Refining a nanobody against a transposase helix-turn-helix domain

The target is an IS30-like transposase helix-turn-helix domain from Clostridia: MELEELYGKGSGVEQIAAKLKVHRSTVYNELKRGDTGEMDGNGRIGYSAELAQRTIIENYRRRRTAGRAK

The starting binder is a nanobody: QVQLQESGGGLVQAGGSLRLSCAASGTIFDLKAIGWYRQAPGKERELVAGINSGGKAYYADSVKSRFTISRDNAKNTVYLQMNSLKPEDTAVYYCAALPNSDYFAFYWGQGTQVTVSS

Co-folded model of the target and the binder:
């Protein structure tokens, strides 16, 4: 189940972390990577999984290391 | 801390116009985004319009072309010009701000009532 779906439904970070079986910091960092720069309909930051994936690729190229973590 | 105070709400006939103001007690230069939400009775709060730190305005589809968001940095104020108002626009309108320094902590105003009569 993708973070974008859960977040778009209004689920909290702790709830998403529990459902995806990851630490809350993993969810928090993913939201930062996919930050659209806009507010969303749930009164939070906007998130795009597509943007997050593009950010990961750009950071990898800049660092020349596999910095992606689950 | 950022404190937000809305004004400009009221009662207006369908087809009319209102201009909402949101005055910030801090500098809006430190905000990632600032904008407007609304909540009608029995409905969930929804985004109406926002403006980000780069000056890009964005709108809900239901208000595009009728509403315009703008900011006046000198006055630390954001405006929502609402034209061609419909009864469906009746709601409490809330100003909201997302600060740069606390990425996930929104500040909210107390709200201003907009009522559009048919």
């Amino acid at each position: 189940m993708e973070l974008e779906e859960l977040y778009g439904k209004g689920s909290g970070v702790e709830q998403i972390a529990a459902k995806l079986k990851v630490h809350r910091s993993t969810v928090y960092n993913e939201l930062k990577r996919g930050d659209t720069g806009e507010m969303d309909g749930n009164g939070r930051i906007g998130y795009s999984a597509e943007l997050a994936q593009r950010t990961i690729i750009e950071n990898y190229r800049r660092r020349r290391t596999a910095g992606r973590a689950k | 801390q950022v404190q937000l105070q809305e004004s400009g709400g009221g009662l207006v006939q369908a087809g009319g116009s209102l201009r909402l103001s949101c005055a910030a007690s801090g500098t809006i230069f430190d905000l990632k985004a600032i904008g407007w939400y609304r909540q009608a009775p029995g409905k969930e709060r929804e985004l109406v319009a926002g403006i980000n730190s780069g000056g890009k305005a964005y709108y809900a589809d239901s208000v595009k072309s009728r509403f315009t968001i703008s900011r006046d940095n000198a006055k630390n104020t954001v405006y929502l010009q609402m034209n061609s108002l419909k009864p469906e626009d009746t709601a409490v309108y809330y100003c909201a701000a997302l600060p740069n320094s606390d990425y996930f902590a929104f500040y909210w105003g107390q709200g201003t009532q907009v009522t559009v009569s048919s």

The site combines the target's helical residues, including Y7, Y28, L31 and K32, with a loop running from D35 to I45. Numbering is sequential along each chain, not by an antibody scheme. Every structure and outcome here comes from computation, with nothing measured. Each candidate is made from, and compared with, the best design so far.

Q: In binder CDR1, A33 rests on target M39, which G35 only grazes. Tell me if A33V with G35A compromises binding.

A: Yes, predicted binding is compromised, and no reliable pose emerges. Both replacements add bulk and may crowd the methionine.

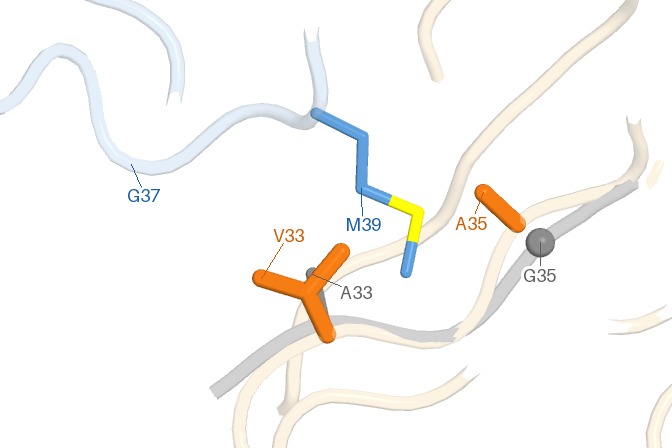
A33V and G35A on the earlier pose near target G37 and M39, with old side chains gray, new ones orange and target residues blue. Dashes in these pictures mark polar contacts in a single prediction; the text follows the consensus of the predictions, so the two can differ.

Q: Binder K32 forms a salt bridge with target D35, beside A33 on target M39. Is the K32R, A33S variant predicted to bind more strongly?

A: No, it appears comparable and is not kept. R32 preserves the bridge and reaches target G37, while S33 lies against target E38. Losses elsewhere, including binder K56's salt bridge to that E38, may offset any gain.

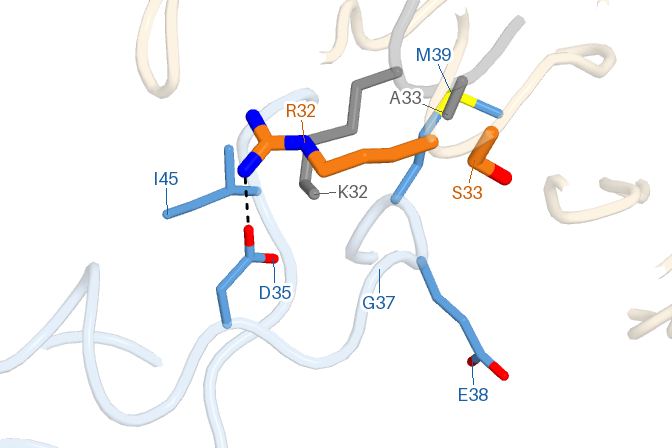
K32R and A33S near target D35, E38 and M39.

Q: Binder K32 pairs with target D35, and CDR3's F104 lies against target Y28, L31 and I45. What happens with K32Y and F104Y?

A: Binding probably deteriorates sharply, and the pose is uncertain. Tyrosine cannot form the salt bridge, and a hydroxyl at 104 may suit its largely nonpolar surroundings poorly.

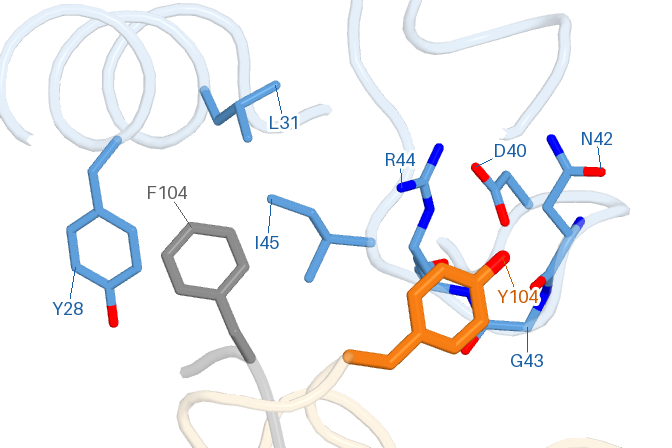
F104Y on the earlier pose near target Y28, L31 and I45.

Q: In binder CDR3, A97 brushes target M39, and F106 covers target M39, G43 and R44. Tell me if A97T with F106L compromises binding.

A: Yes, it is predicted to, leaving no dependable pose. Threonine may crowd M39, or leucine may fit the loop less well than a flat ring.

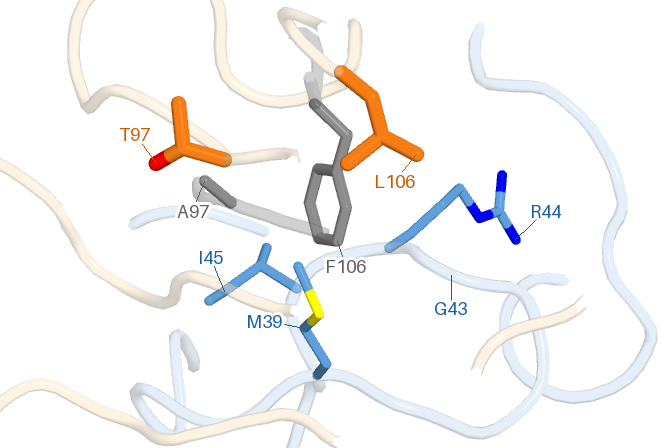
A97T and F106L near target M39, G43 and R44.

Q: Binder A33 and F106 both meet target M39. Is the A33Q, F106L variant predicted to bind more strongly?

A: No, it appears to bind more weakly, with no settled pose. Glutamine may be too long here, though F106L, shared with the previous candidate, is also suspect.

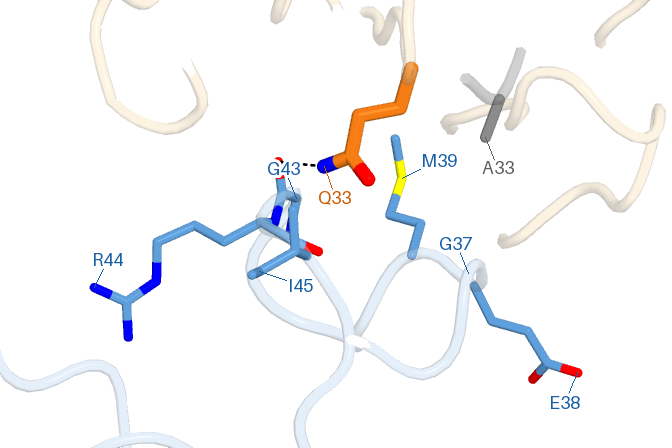
A33Q near target G37, E38 and M39.

Q: Binder K32 bridges to target D35, while CDR2's Y58 leans on target E38 and hydrogen-bonds to the target's M39 backbone. What happens with K32L and Y58R?

A: Binding probably deteriorates greatly, and no pose can be trusted. Arginine might pair with E38, but that apparently cannot repay the loss of both a salt bridge and the tyrosine.

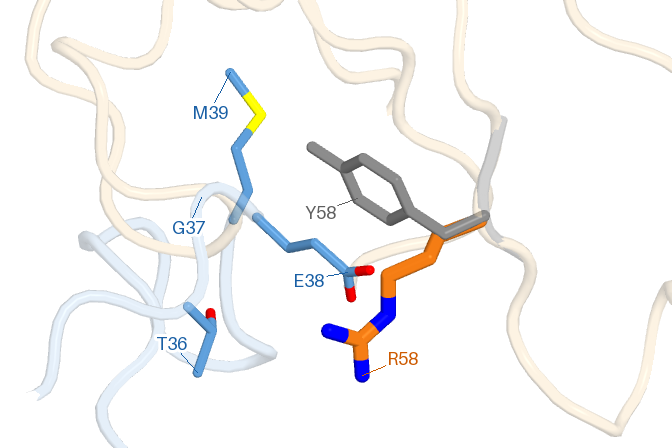
Y58R on the earlier pose near target E38 and M39.

Q: Binder K32 pairs with target D35, L98 touches target I45, and F106 covers target M39, G43 and R44. Tell me if K32R, L98V and F106T together compromise binding.

A: They don't; they strengthen predicted binding, making this the best design so far. R32 keeps the bridge and joins V98 against I45, while T106 finds no stable partner. The pose shifts, bringing binder L47 onto target G41 and G43 as binder Y37 loses its hydrogen bond to the target's D40 backbone. Smaller CDR3 side chains may let the binder resettle, but no single replacement can be credited.

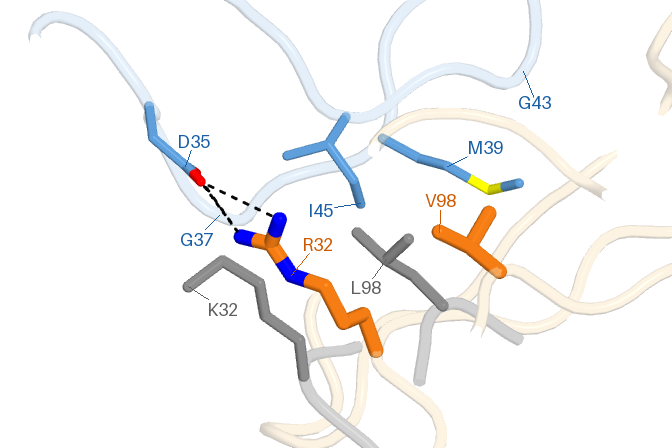
K32R and L98V near target D35, M39 and I45.

Q: Binder A33 still rests on target M39, and S101 in CDR3 has no lasting contact. Is the A33S, S101Y variant predicted to bind more strongly?

A: Yes, it appears to, and both replacements are carried forward. S33 stays on M39, while Y101 has no steady partner either. The pose moves again: binder L47 leaves the target's glycines, and binder Y37 regains target M39, G41 and the D40 backbone hydrogen bond. That recovery may explain the gain.

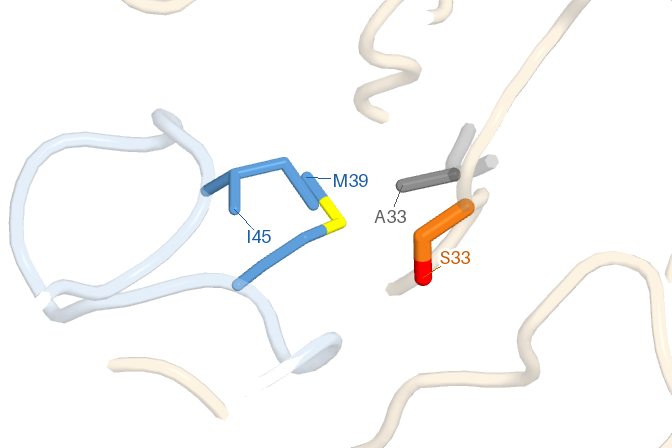
A33S near target M39 and I45.

Q: Binder D102 skims target Y28. Binder Y103 now hydrogen-bonds to target Y7 and D35, and F104 nestles among target Y7, V13, I16, Y28 and L31. What happens with D102E, Y103R and F104G?

A: Binding probably deteriorates severely, with no credible pose. Removing both rings likely strips away the main hydrophobic contact with the helices.

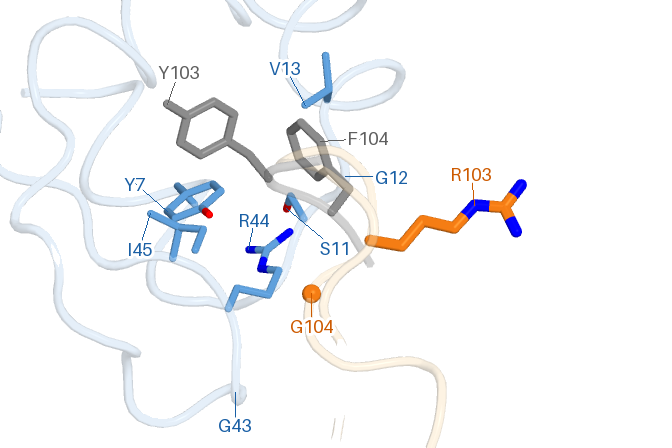
Y103R and F104G near target Y7, V13 and I45.

Q: Binder I34 grazes target M39, and V98 sits against target M39, R44 and I45. Tell me if I34V with V98A compromises binding.

A: Yes, heavily in the prediction, and the pose is unresolved. Alanine may be too short to fill the space against the loop, though I34V could contribute.

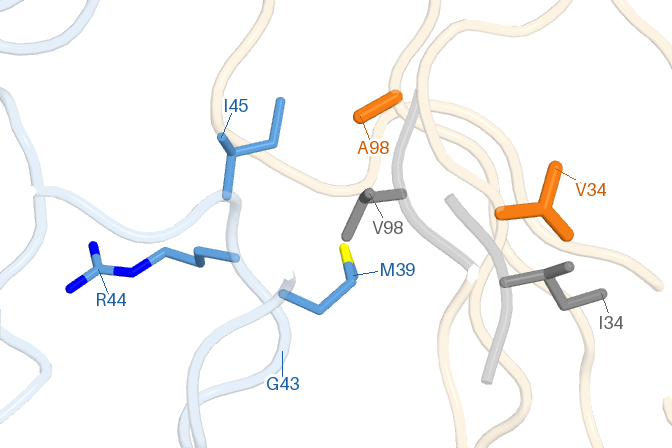
V98A and I34V near target M39, R44 and I45.

Q: Binder V98 meets the target's loop, and F104 its nonpolar helical patch. Is the V98Y, F104Y variant predicted to bind more strongly?

A: No, it appears to bind far more weakly. Y98 still touches target M39 and I45, but Y104 retains only target Y28, and binder Y103 loses target D35 and I45. Extra bulk, or a hydroxyl that is costly to bury, probably dislodges CDR3.

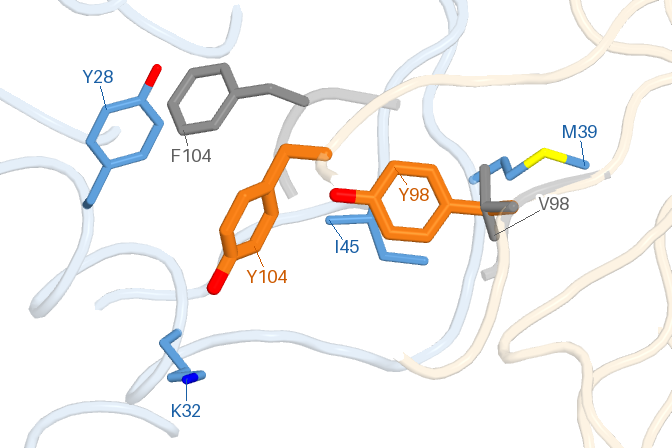
V98Y and F104Y near target Y28, M39 and I45, with the old binder laid onto the new pose.

Q: Binder N52 brushes target G37, while Y58 and T106 hydrogen-bond to the target's backbone at M39 and G43, respectively. What happens with N52H, Y58H and T106E?

A: Binding probably deteriorates a great deal, with no reliable pose. Histidine may fall short of the tyrosine's bond, and glutamate brings negative charge to an already acidic loop.

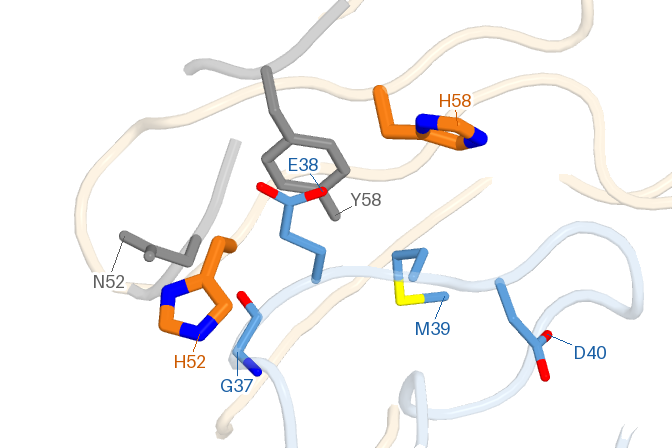
N52H and Y58H near target G37, E38 and M39.

Q: Binder A97 grazes target M39, Y103 spans target Y7, L31, K32, D35 and I45, and T106 bonds to target G43. Tell me if A97R, Y103L and T106D compromise binding.

A: Yes, the predicted loss is large, and the pose is in doubt. Leucine lacks a hydroxyl for D35, arginine may not fit, and aspartate cannot donate a side-chain hydrogen bond. Any of these could be responsible.

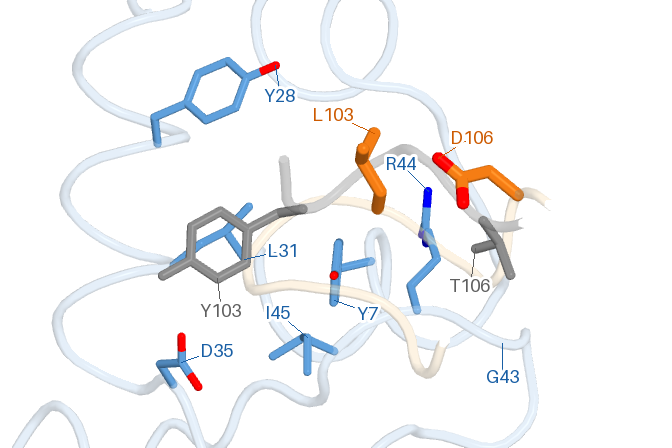
Y103L and T106D on the earlier pose near target Y7, D35 and G43.

Q: Binder I34 and G35 lie at the edge of target M39. Is the I34V, G35V variant predicted to bind more strongly?

A: No, it appears much weaker and has no convincing pose. As with G35A, a side chain at 35 may take space M39 needs, although neither replacement is tested alone.

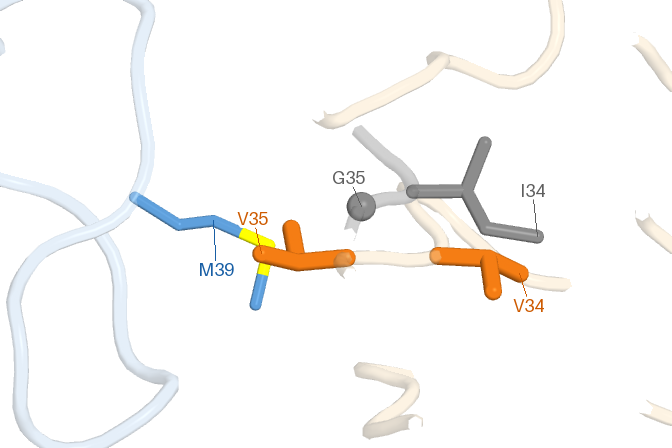
I34V and G35V near target M39.

Q: Binder I34 only skims target M39, and A57 in CDR2 has no regular contact. What happens with I34T and A57T?

A: Binding probably improves, and this becomes the best design so far. T34 still just skims M39, and T57 has no regular partner, so the contacts do not explain the gain.

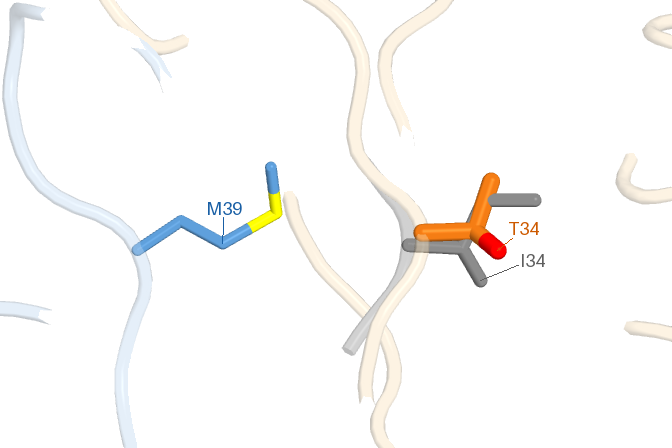
I34T near target M39.

Q: Binder Y58 lies against target E38 and M39, hydrogen-bonding to the latter's backbone, and A97 brushes that methionine. Tell me if Y58F with A97G compromises binding.

A: Yes, predicted binding falls steeply. F58 keeps M39 but loses E38 and the hydrogen bond, while G97 loses touch. The missing hydroxyl is a likely cause, though glycine may also loosen CDR3.

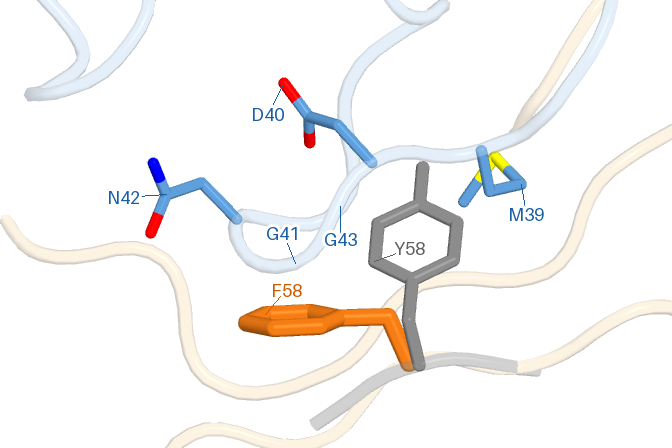
Y58F near target M39 and D40, with the old binder laid onto the new pose.

Q: Binder Y103 bonds to target Y7 and D35, and F104 fills the patch around target V13, I16, V27 and L31. Is the Y103K, F104P variant predicted to bind more strongly?

A: No, it appears far weaker, with no trustworthy pose. Both rings are gone, and proline may also distort CDR3.

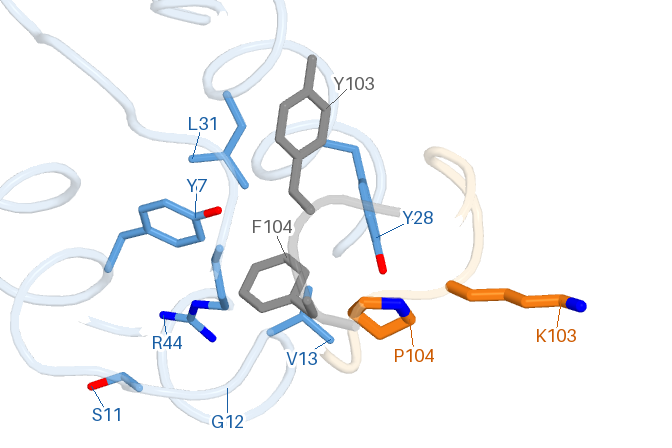
Y103K and F104P on the earlier pose near target Y7, V13 and L31.

The overall best design carries K32R, A33S, I34T, A57T, L98V, S101Y and F106T. It is predicted to bind far better than the start, with a confidently modelled interface: QVQLQESGGGLVQAGGSLRLSCAASGTIFDLRSTGWYRQAPGKERELVAGINSGGKTYYADSVKSRFTISRDNAKNTVYLQMNSLKPEDTAVYYCAAVPNYDYFATYWGQGTQVTVSS

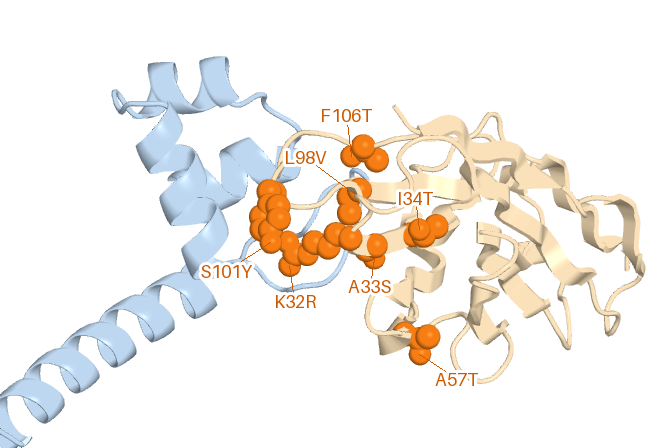
The final complex, with the target pale blue, the binder pale orange and the changed side chains as orange spheres.

Against the target's helices, the predictions favor two aromatic binder residues: phenylalanine at 104 for the nonpolar patch, and tyrosine at 103, which also hydrogen-bonds to target D35. That aspartate suits a positive partner at binder 32, arginine or lysine.

Along the target's loop, they favor backbone hydrogen bonds from binder Y37, Y58 and T106, with binder W108 against target G43. Around target M39, they favor compact binder residues: serine or alanine at 33, glycine at 35, alanine at 97 and valine at 98.

The changes to avoid appear to be crowding target M39, replacing binder Y103 or F104, removing the hydroxyl at 58 or the charge at 32, and making 106 acidic. Every candidate combines replacements, so these preferences remain inferences.